Fitting a nanobody to a helical site on a STAS/SEC14 domain

The site considered here, on a STAS/SEC14 domain-containing protein from Erythrobacteraceae, mixes oily side chains with acidic and basic ones on a largely helical surface. A binder must cover the nonpolar parts without cutting the neighbouring charges off from water and leaving them unpartnered.

Target sequence: MGADMASLAPTFTVTRDDARREVHYALTGLFTIEAIDRFFEELRRVAGPFMEDRKGFRAIGDLRQYSVQPRDVAERMQMSQDISAKVGVTKMAIVYSSVLQMQQLRRVSNALDMGYFTEMAEALDWLRKD

Starting nanobody (VHH): QVQLVESGGGLVQPGGSLRLSCVASGFTLSSNTIIVMGWFRQAPGKEREGLSRIIMFNPSFTSYSDSVKGRFTISRDNAKNTVYLQMNSLKPEDTAVYYCAREKNPTTADDEYDYWGQGTQVTVSS

Structure prediction before any mutation:
Amino acid sequence: MGADMASLAPTFTVTRDDARREVHYALTGLFTIEAIDRFFEELRRVAGPFMEDRKGFRAIGDLRQYSVQPRDVAERMQMSQDISAKVGVTKMAIVYSSVLQMQQLRRVSNALDMGYFTEMAEALDWLRKD
Amino acid sequence: QVQLVESGGGLVQPGGSLRLSCVASGFTLSSNTIIVMGWFRQAPGKEREGLSRIIMFNPSFTSYSDSVKGRFTISRDNAKNTVYLQMNSLKPEDTAVYYCAREKNPTTADDEYDYWGQGTQVTVSS
Repeated sequence: MGADMASLAPTFTVTRDDARREVHYALTGLFTIEAIDRFFEELRRVAGPFMEDRKGFRAIGDLRQYSVQPRDVAERMQMSQDISAKVGVTKMAIVYSSVLQMQQLRRVSNALDMGYFTEMAEALDWLRKD
Repeated sequence: QVQLVESGGGLVQPGGSLRLSCVASGFTLSSNTIIVMGWFRQAPGKEREGLSRIIMFNPSFTSYSDSVKGRFTISRDNAKNTVYLQMNSLKPEDTAVYYCAREKNPTTADDEYDYWGQGTQVTVSS
């Protein structure tokens, strides 16, 4: 486990931009299953109105401070990403800082337009193109 | 082999309640597996109508058609490998055969269902 326990503490935020129909989330640190499941509950709560109206929405995740995760957490995150198109996400941008994080999150999608960036501004510009 | 078996139908008076069960075999309901299940109904001479859907993740995601929202509730019990439809405030227009079904491709936007139960009759009449 890493040497700085405060920098590894799991945190998350989830917000919704109603005008743009975007969900913005950020994850930091090293997660347990319990912590990542709390993130999924908050994600469901915040994105709920968009999932209910079925009009489609876009998402952006800031994962620049998200550690390389244990296998069980990485697999649970992969499952969450796998259902993104089913729940109405049409386009998703991921902002990352390391190749190892990226490898845990990368997927090929045939129903969801995925983009991967190291800069938030590039990710937002891409997310908002039609 | 995947099978879905509905039960809990019957005759009930207007305003009454019923709980339908859909017991699954050949696969396991689990928070660690992405599964999408739905409830449908078909009355004589009408097209089949989608009523409710549950996406099995932690937490589960549920949705309802306008015709049943507020009256019907979809739920699950993983230990019994069962999905439920709680139907309250039943009306004569709810009379139909009710079906549960599983989505073919739970990780895409496609809502096609490829496994269906045989159905259970619900009759709402005085």

Residues are numbered sequentially along each chain, not by an antibody convention. All structures are modelled, and each effect on binding is a computed judgement of the predicted interface rather than a measurement.

The first step combines I34->V in CDR1 with N58->D in CDR2. I34 rests against target M79, D82 and I83, while N58 hydrogen bonds to target D37. The pair is predicted to weaken binding and is dropped. No reliable pose emerges, but valine may cover less surface, and aspartate may repel D37.

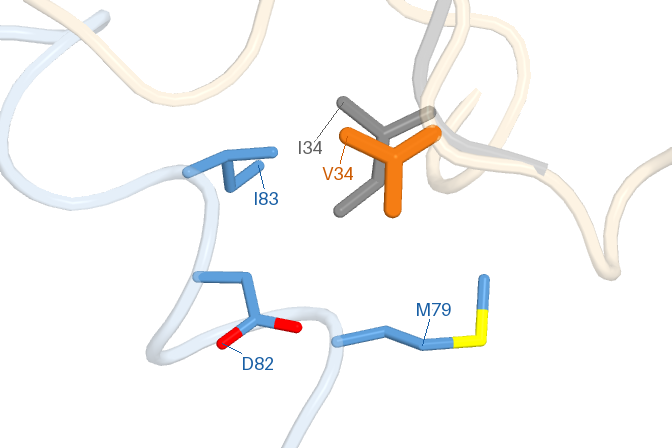
Binder I34->V beside target M79, D82 and I83, with the old side chain gray, the new one orange and target residues blue. Each close-up shows one of several predicted models, with close polar atoms joined by dashes; only those that persist from model to model count as bonds in the text.

Step two makes T107->K in CDR3, where threonine lies against target D82. Predicted binding is essentially unchanged, so the starting design stays. Lysine forms a salt bridge with D82, whose benefit may be offset by the cost of drawing both charges out of water.

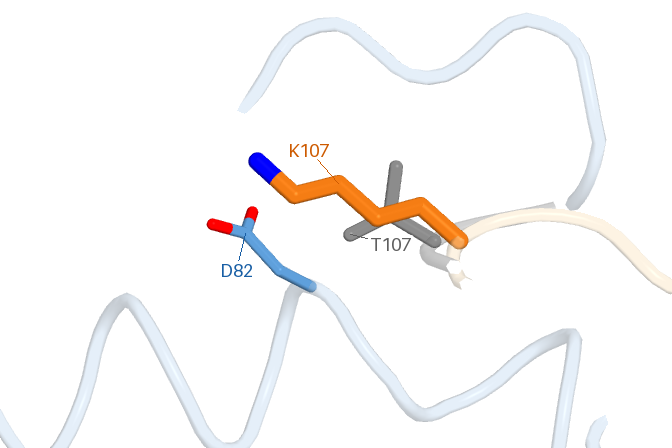
Binder T107->K next to target D82.

Step three pairs P59->K with D111->Q. The CDR2 proline sits against target F40, E41 and R44, and the CDR3 aspartate forms a salt bridge with target K86. The result is a large predicted loss, and neither is kept. The binder cannot be placed with confidence; a positive charge near R44 and the removal of a partner for K86 could both contribute.

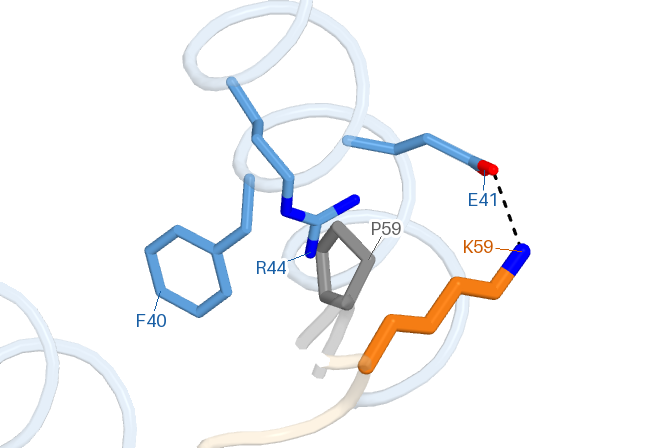
Binder P59->K with target F40, E41 and R44.

Step four introduces N58->T and F61->I in CDR2. N58 hydrogen bonds to target D37, and F61 leans on target R44 and M51. Computed binding goes up, making this the best design so far. T58 touches D37 without the hydrogen bond, while I61 keeps the ring's partners and adds target V87. The branched side chain may fit this nonpolar patch better, although neither replacement is tested alone.

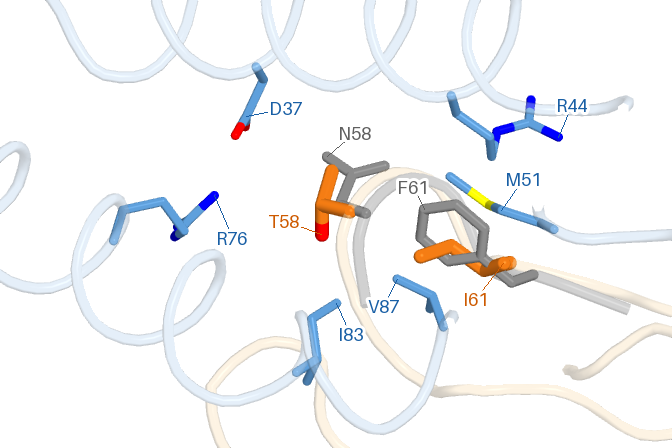
Binder F61->I and N58->T among target D37, R44, M51, R76, I83 and V87.

Step five tries T33->Y in CDR1, where threonine only grazes target M79. The variant ranks about level and is set aside. Tyrosine also just brushes M79, suggesting that this position is too peripheral to use a larger side chain.

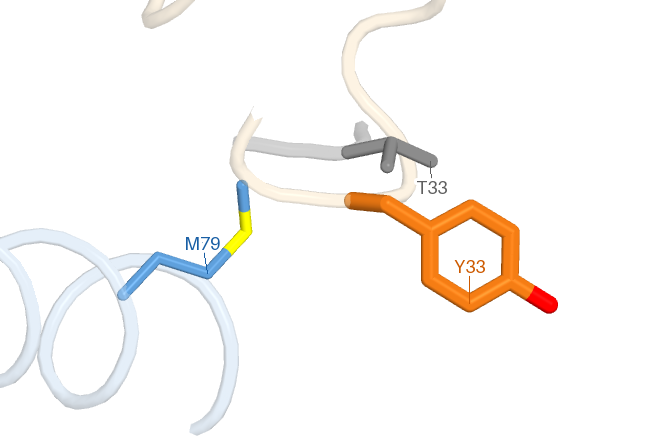
Binder T33->Y near target M79.

Step six combines P59->Y with D111->Q. P59 contacts target F40, E41 and R44, while D111 now forms salt bridges with target R54 and K86. Predicted binding holds steady, and the pair is not adopted. Y59 retains F40 and R44, but Q111 has no lasting partner. Elsewhere, binder N32 and T58 gain contacts with target R76, and binder I55 with target V87, perhaps balancing the lost salt bridges.

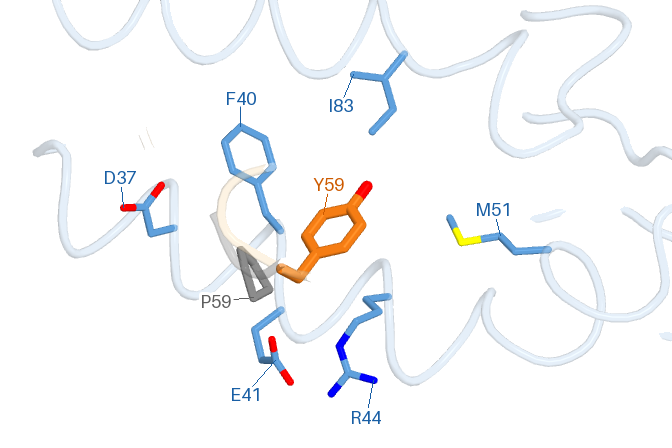
Binder P59->Y with target D37, F40, E41, R44, M51 and I83.

Step seven makes D111->Q alone, replacing the acid that pairs with target R54 and K86. It ranks worse, so aspartate stays. Glutamine again finds no stable contact, although binder R53 gains a hydrogen bond to the K86 backbone. A negative charge appears useful between these basic residues, and by inference Y59 compensates for its absence in step six.

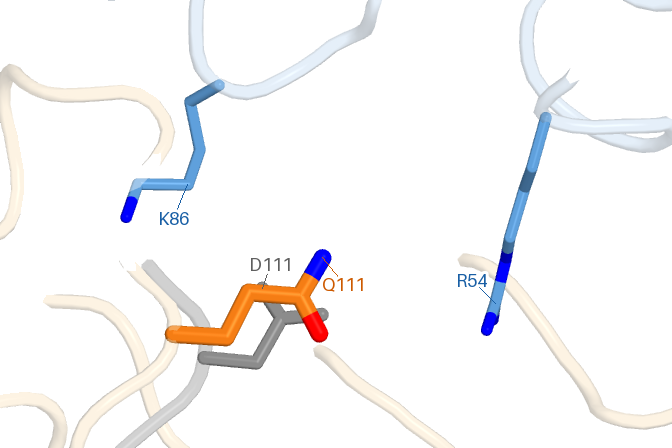
Binder D111->Q beside target R54 and K86.

Step eight brings I55->W and S60->D into CDR2. I55 nestles against target I83 and K86, whereas S60 skims target R44. Computed binding falls sharply, and both are discarded. There is no dependable pose to interpret. Tryptophan may be too bulky here, but the added acid could also be responsible.

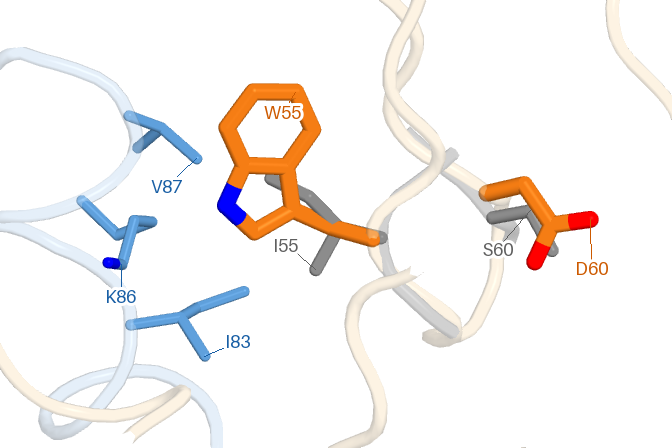
Binder I55->W and S60->D with target I83, K86 and V87.

Step nine tests S60->N and I61->Y. The serine lightly touches target R44, and the isoleucine meets target R44, M51 and V87. There is little predicted difference, so the best design so far stands. N60 makes a backbone hydrogen bond with R44, and Y61 keeps the existing partners while reaching target I83. Position 61 seems to accept either a branched or an aromatic side chain.

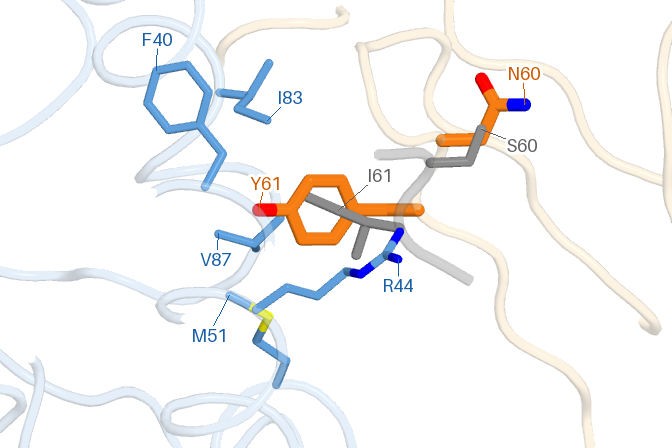
Binder I61->Y and S60->N among target F40, R44, M51, I83 and V87.

Step ten trims CDR3 with E103->D and T108->S. Both old residues engage target K86, E103 by a salt bridge and T108 by a backbone hydrogen bond. The pair is predicted to strengthen binding and is carried forward. Both interactions persist, and binder A109 now rests on target A85. Smaller side chains may let the loop settle closer, though their separate contributions are unknown.

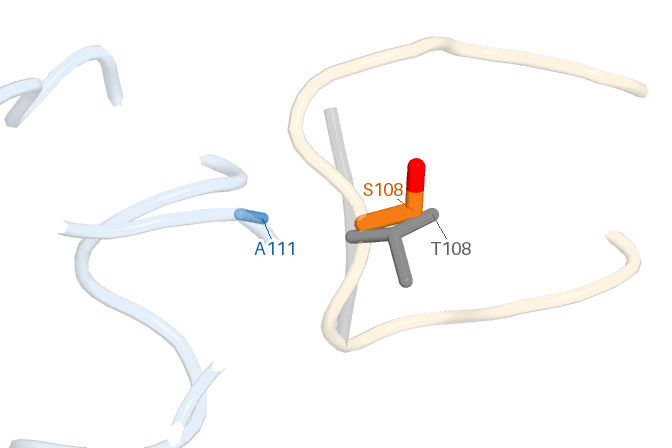
Binder T108->S shown with target A111.

Step eleven makes R53->Y and I55->L in CDR2. R53 lies along target K86 and hydrogen bonds to its backbone, while I55 contacts target I83 and K86. Predicted binding is greatly reduced, and the variant is dropped. Leucine preserves the isoleucine's contacts, but Y53 scarcely reaches target R54 and K86, and binder N105 loses its backbone hydrogen bond with K86. This points toward the loss of arginine without clearing leucine.

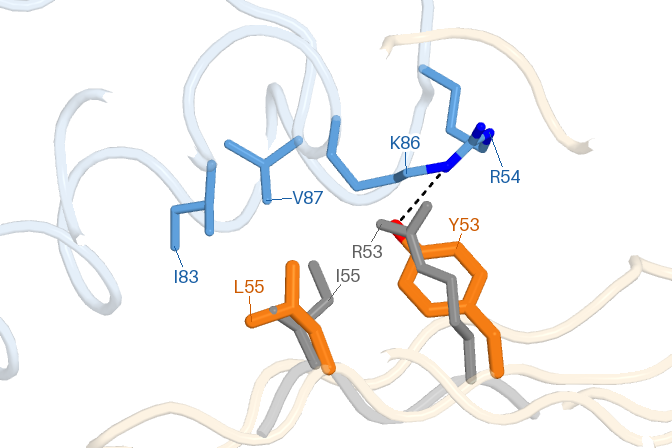
Binder I55->L and R53->Y with target R54, I83, K86 and V87.

Step twelve returns to T107->K, with threonine still against target D82. It gives a predicted gain and joins the best design so far. Lysine touches D82 without the salt bridge seen in step two, so the contacts do not explain the gain. The replacements adopted since then, including neighbouring S108, may alter how the loop accommodates it.

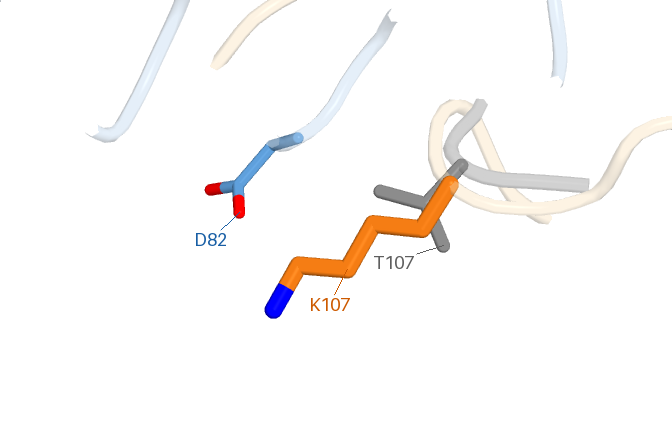
Binder T107->K against target D82.

Step thirteen combines R53->K and F57->N in CDR2. R53 holds the backbone of target K86 despite lying near the like charge of target R54, and F57 spreads across target F40, R76, M79, S80 and I83. The variant ranks far worse and is rejected. K53 only brushes K86, and N57 retains just I83. A small amide probably cannot cover the ring's patch, and positive charge alone seems insufficient to reproduce arginine's contacts.

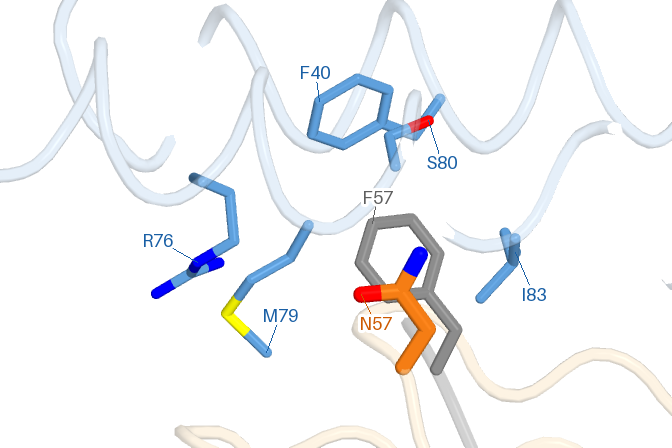
Binder F57->N among target F40, R76, M79, S80 and I83.

Step fourteen pairs K107->S with A109->Y, at CDR3 positions touching target D82 and A85 respectively. Computed binding goes down steeply, and neither is retained. S107 hydrogen bonds to the D82 backbone, while Y109 hydrogen bonds to the backbone of target R54 and contacts target A85 and G88. These apparently favorable contacts leave the loss unexplained.

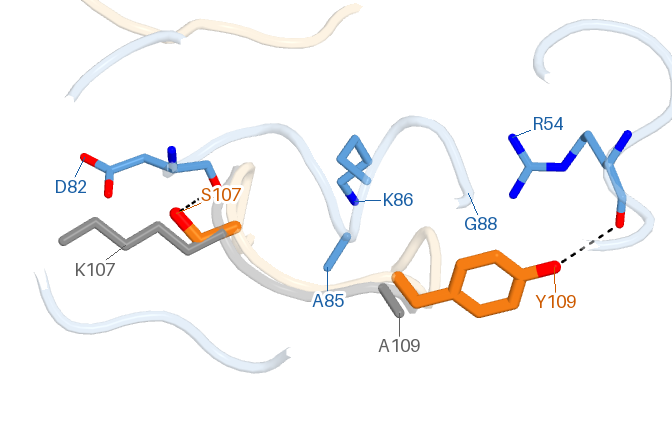
Binder A109->Y and K107->S with target R54, D82, A85, K86 and G88.

Step fifteen tries A109->Y with S108->R. A109 sits on target A85, and S108 makes a backbone hydrogen bond with target K86. A large predicted loss rules out this pair too. R108 keeps the hydrogen bond, and Y109 repeats its previous contacts. The shared tyrosine is the natural suspect, perhaps because its bulk strains the loop, but it is never tested alone.

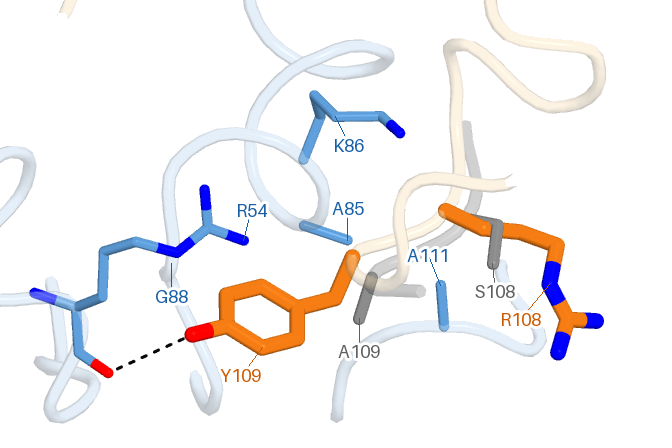
Binder A109->Y and S108->R with target R54, A85, K86, G88 and A111.

Step sixteen makes R53->G and D111->E. R53 contacts target K86 and its backbone, and D111 bridges target R54 and K86. Binding is predicted to weaken greatly, and both are left out. G53 has no persistent contact, E111 pairs only with R54, and binder I61 loses target R44. Both replacements withdraw partners from K86, a plausible cause of the loss.

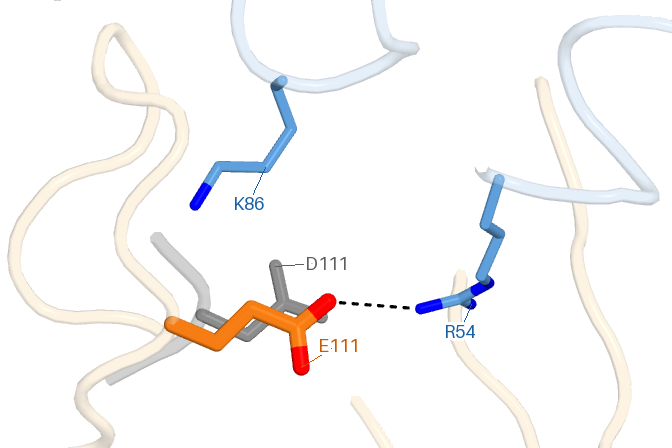
Binder D111->E beside target R54 and K86.

The overall best design is that of step twelve, carrying N58->T, F61->I, E103->D, T107->K and T108->S. It ranks far better than the start, and its interface is predicted with confidence.

Final sequence: QVQLVESGGGLVQPGGSLRLSCVASGFTLSSNTIIVMGWFRQAPGKEREGLSRIIMFTPSITSYSDSVKGRFTISRDNAKNTVYLQMNSLKPEDTAVYYCARDKNPKSADDEYDYWGQGTQVTVSS

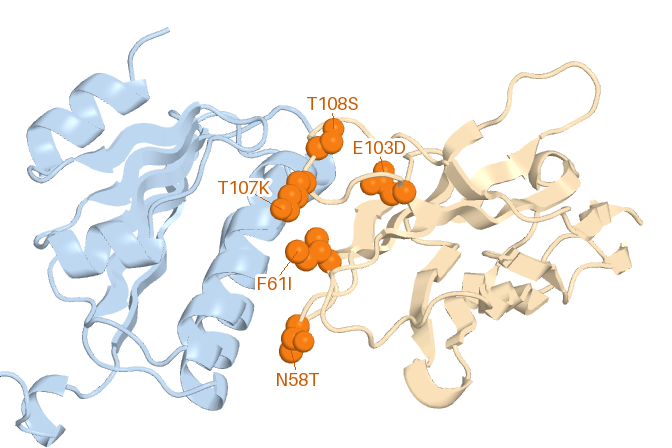
The final complex, with the target pale blue, the binder pale orange and side chains that differ from the start as orange spheres.

The predictions favor a binder that lays nonpolar side chains across the target's helices: an aromatic F57, supported by I34, I55, P59 and a branched or aromatic residue at 61. They also favor a polar surround for target K86, built from binder R53, the short acids D103 and D111, and backbone hydrogen bonds from binder N105, S108 and D110. Within that CDR3 loop, lysine at 107 is preferred beside target D82, and a small residue at 109 appears to suit target A85.

On the binder, the predictions argue against neutralizing D111 by itself. Less certainly, because these replacements come in pairs, they disfavor replacing R53, shrinking I34 or F57, adding bulky rings at 55 or 109, and placing like charges at 58 or 59 opposite target D37 or R44.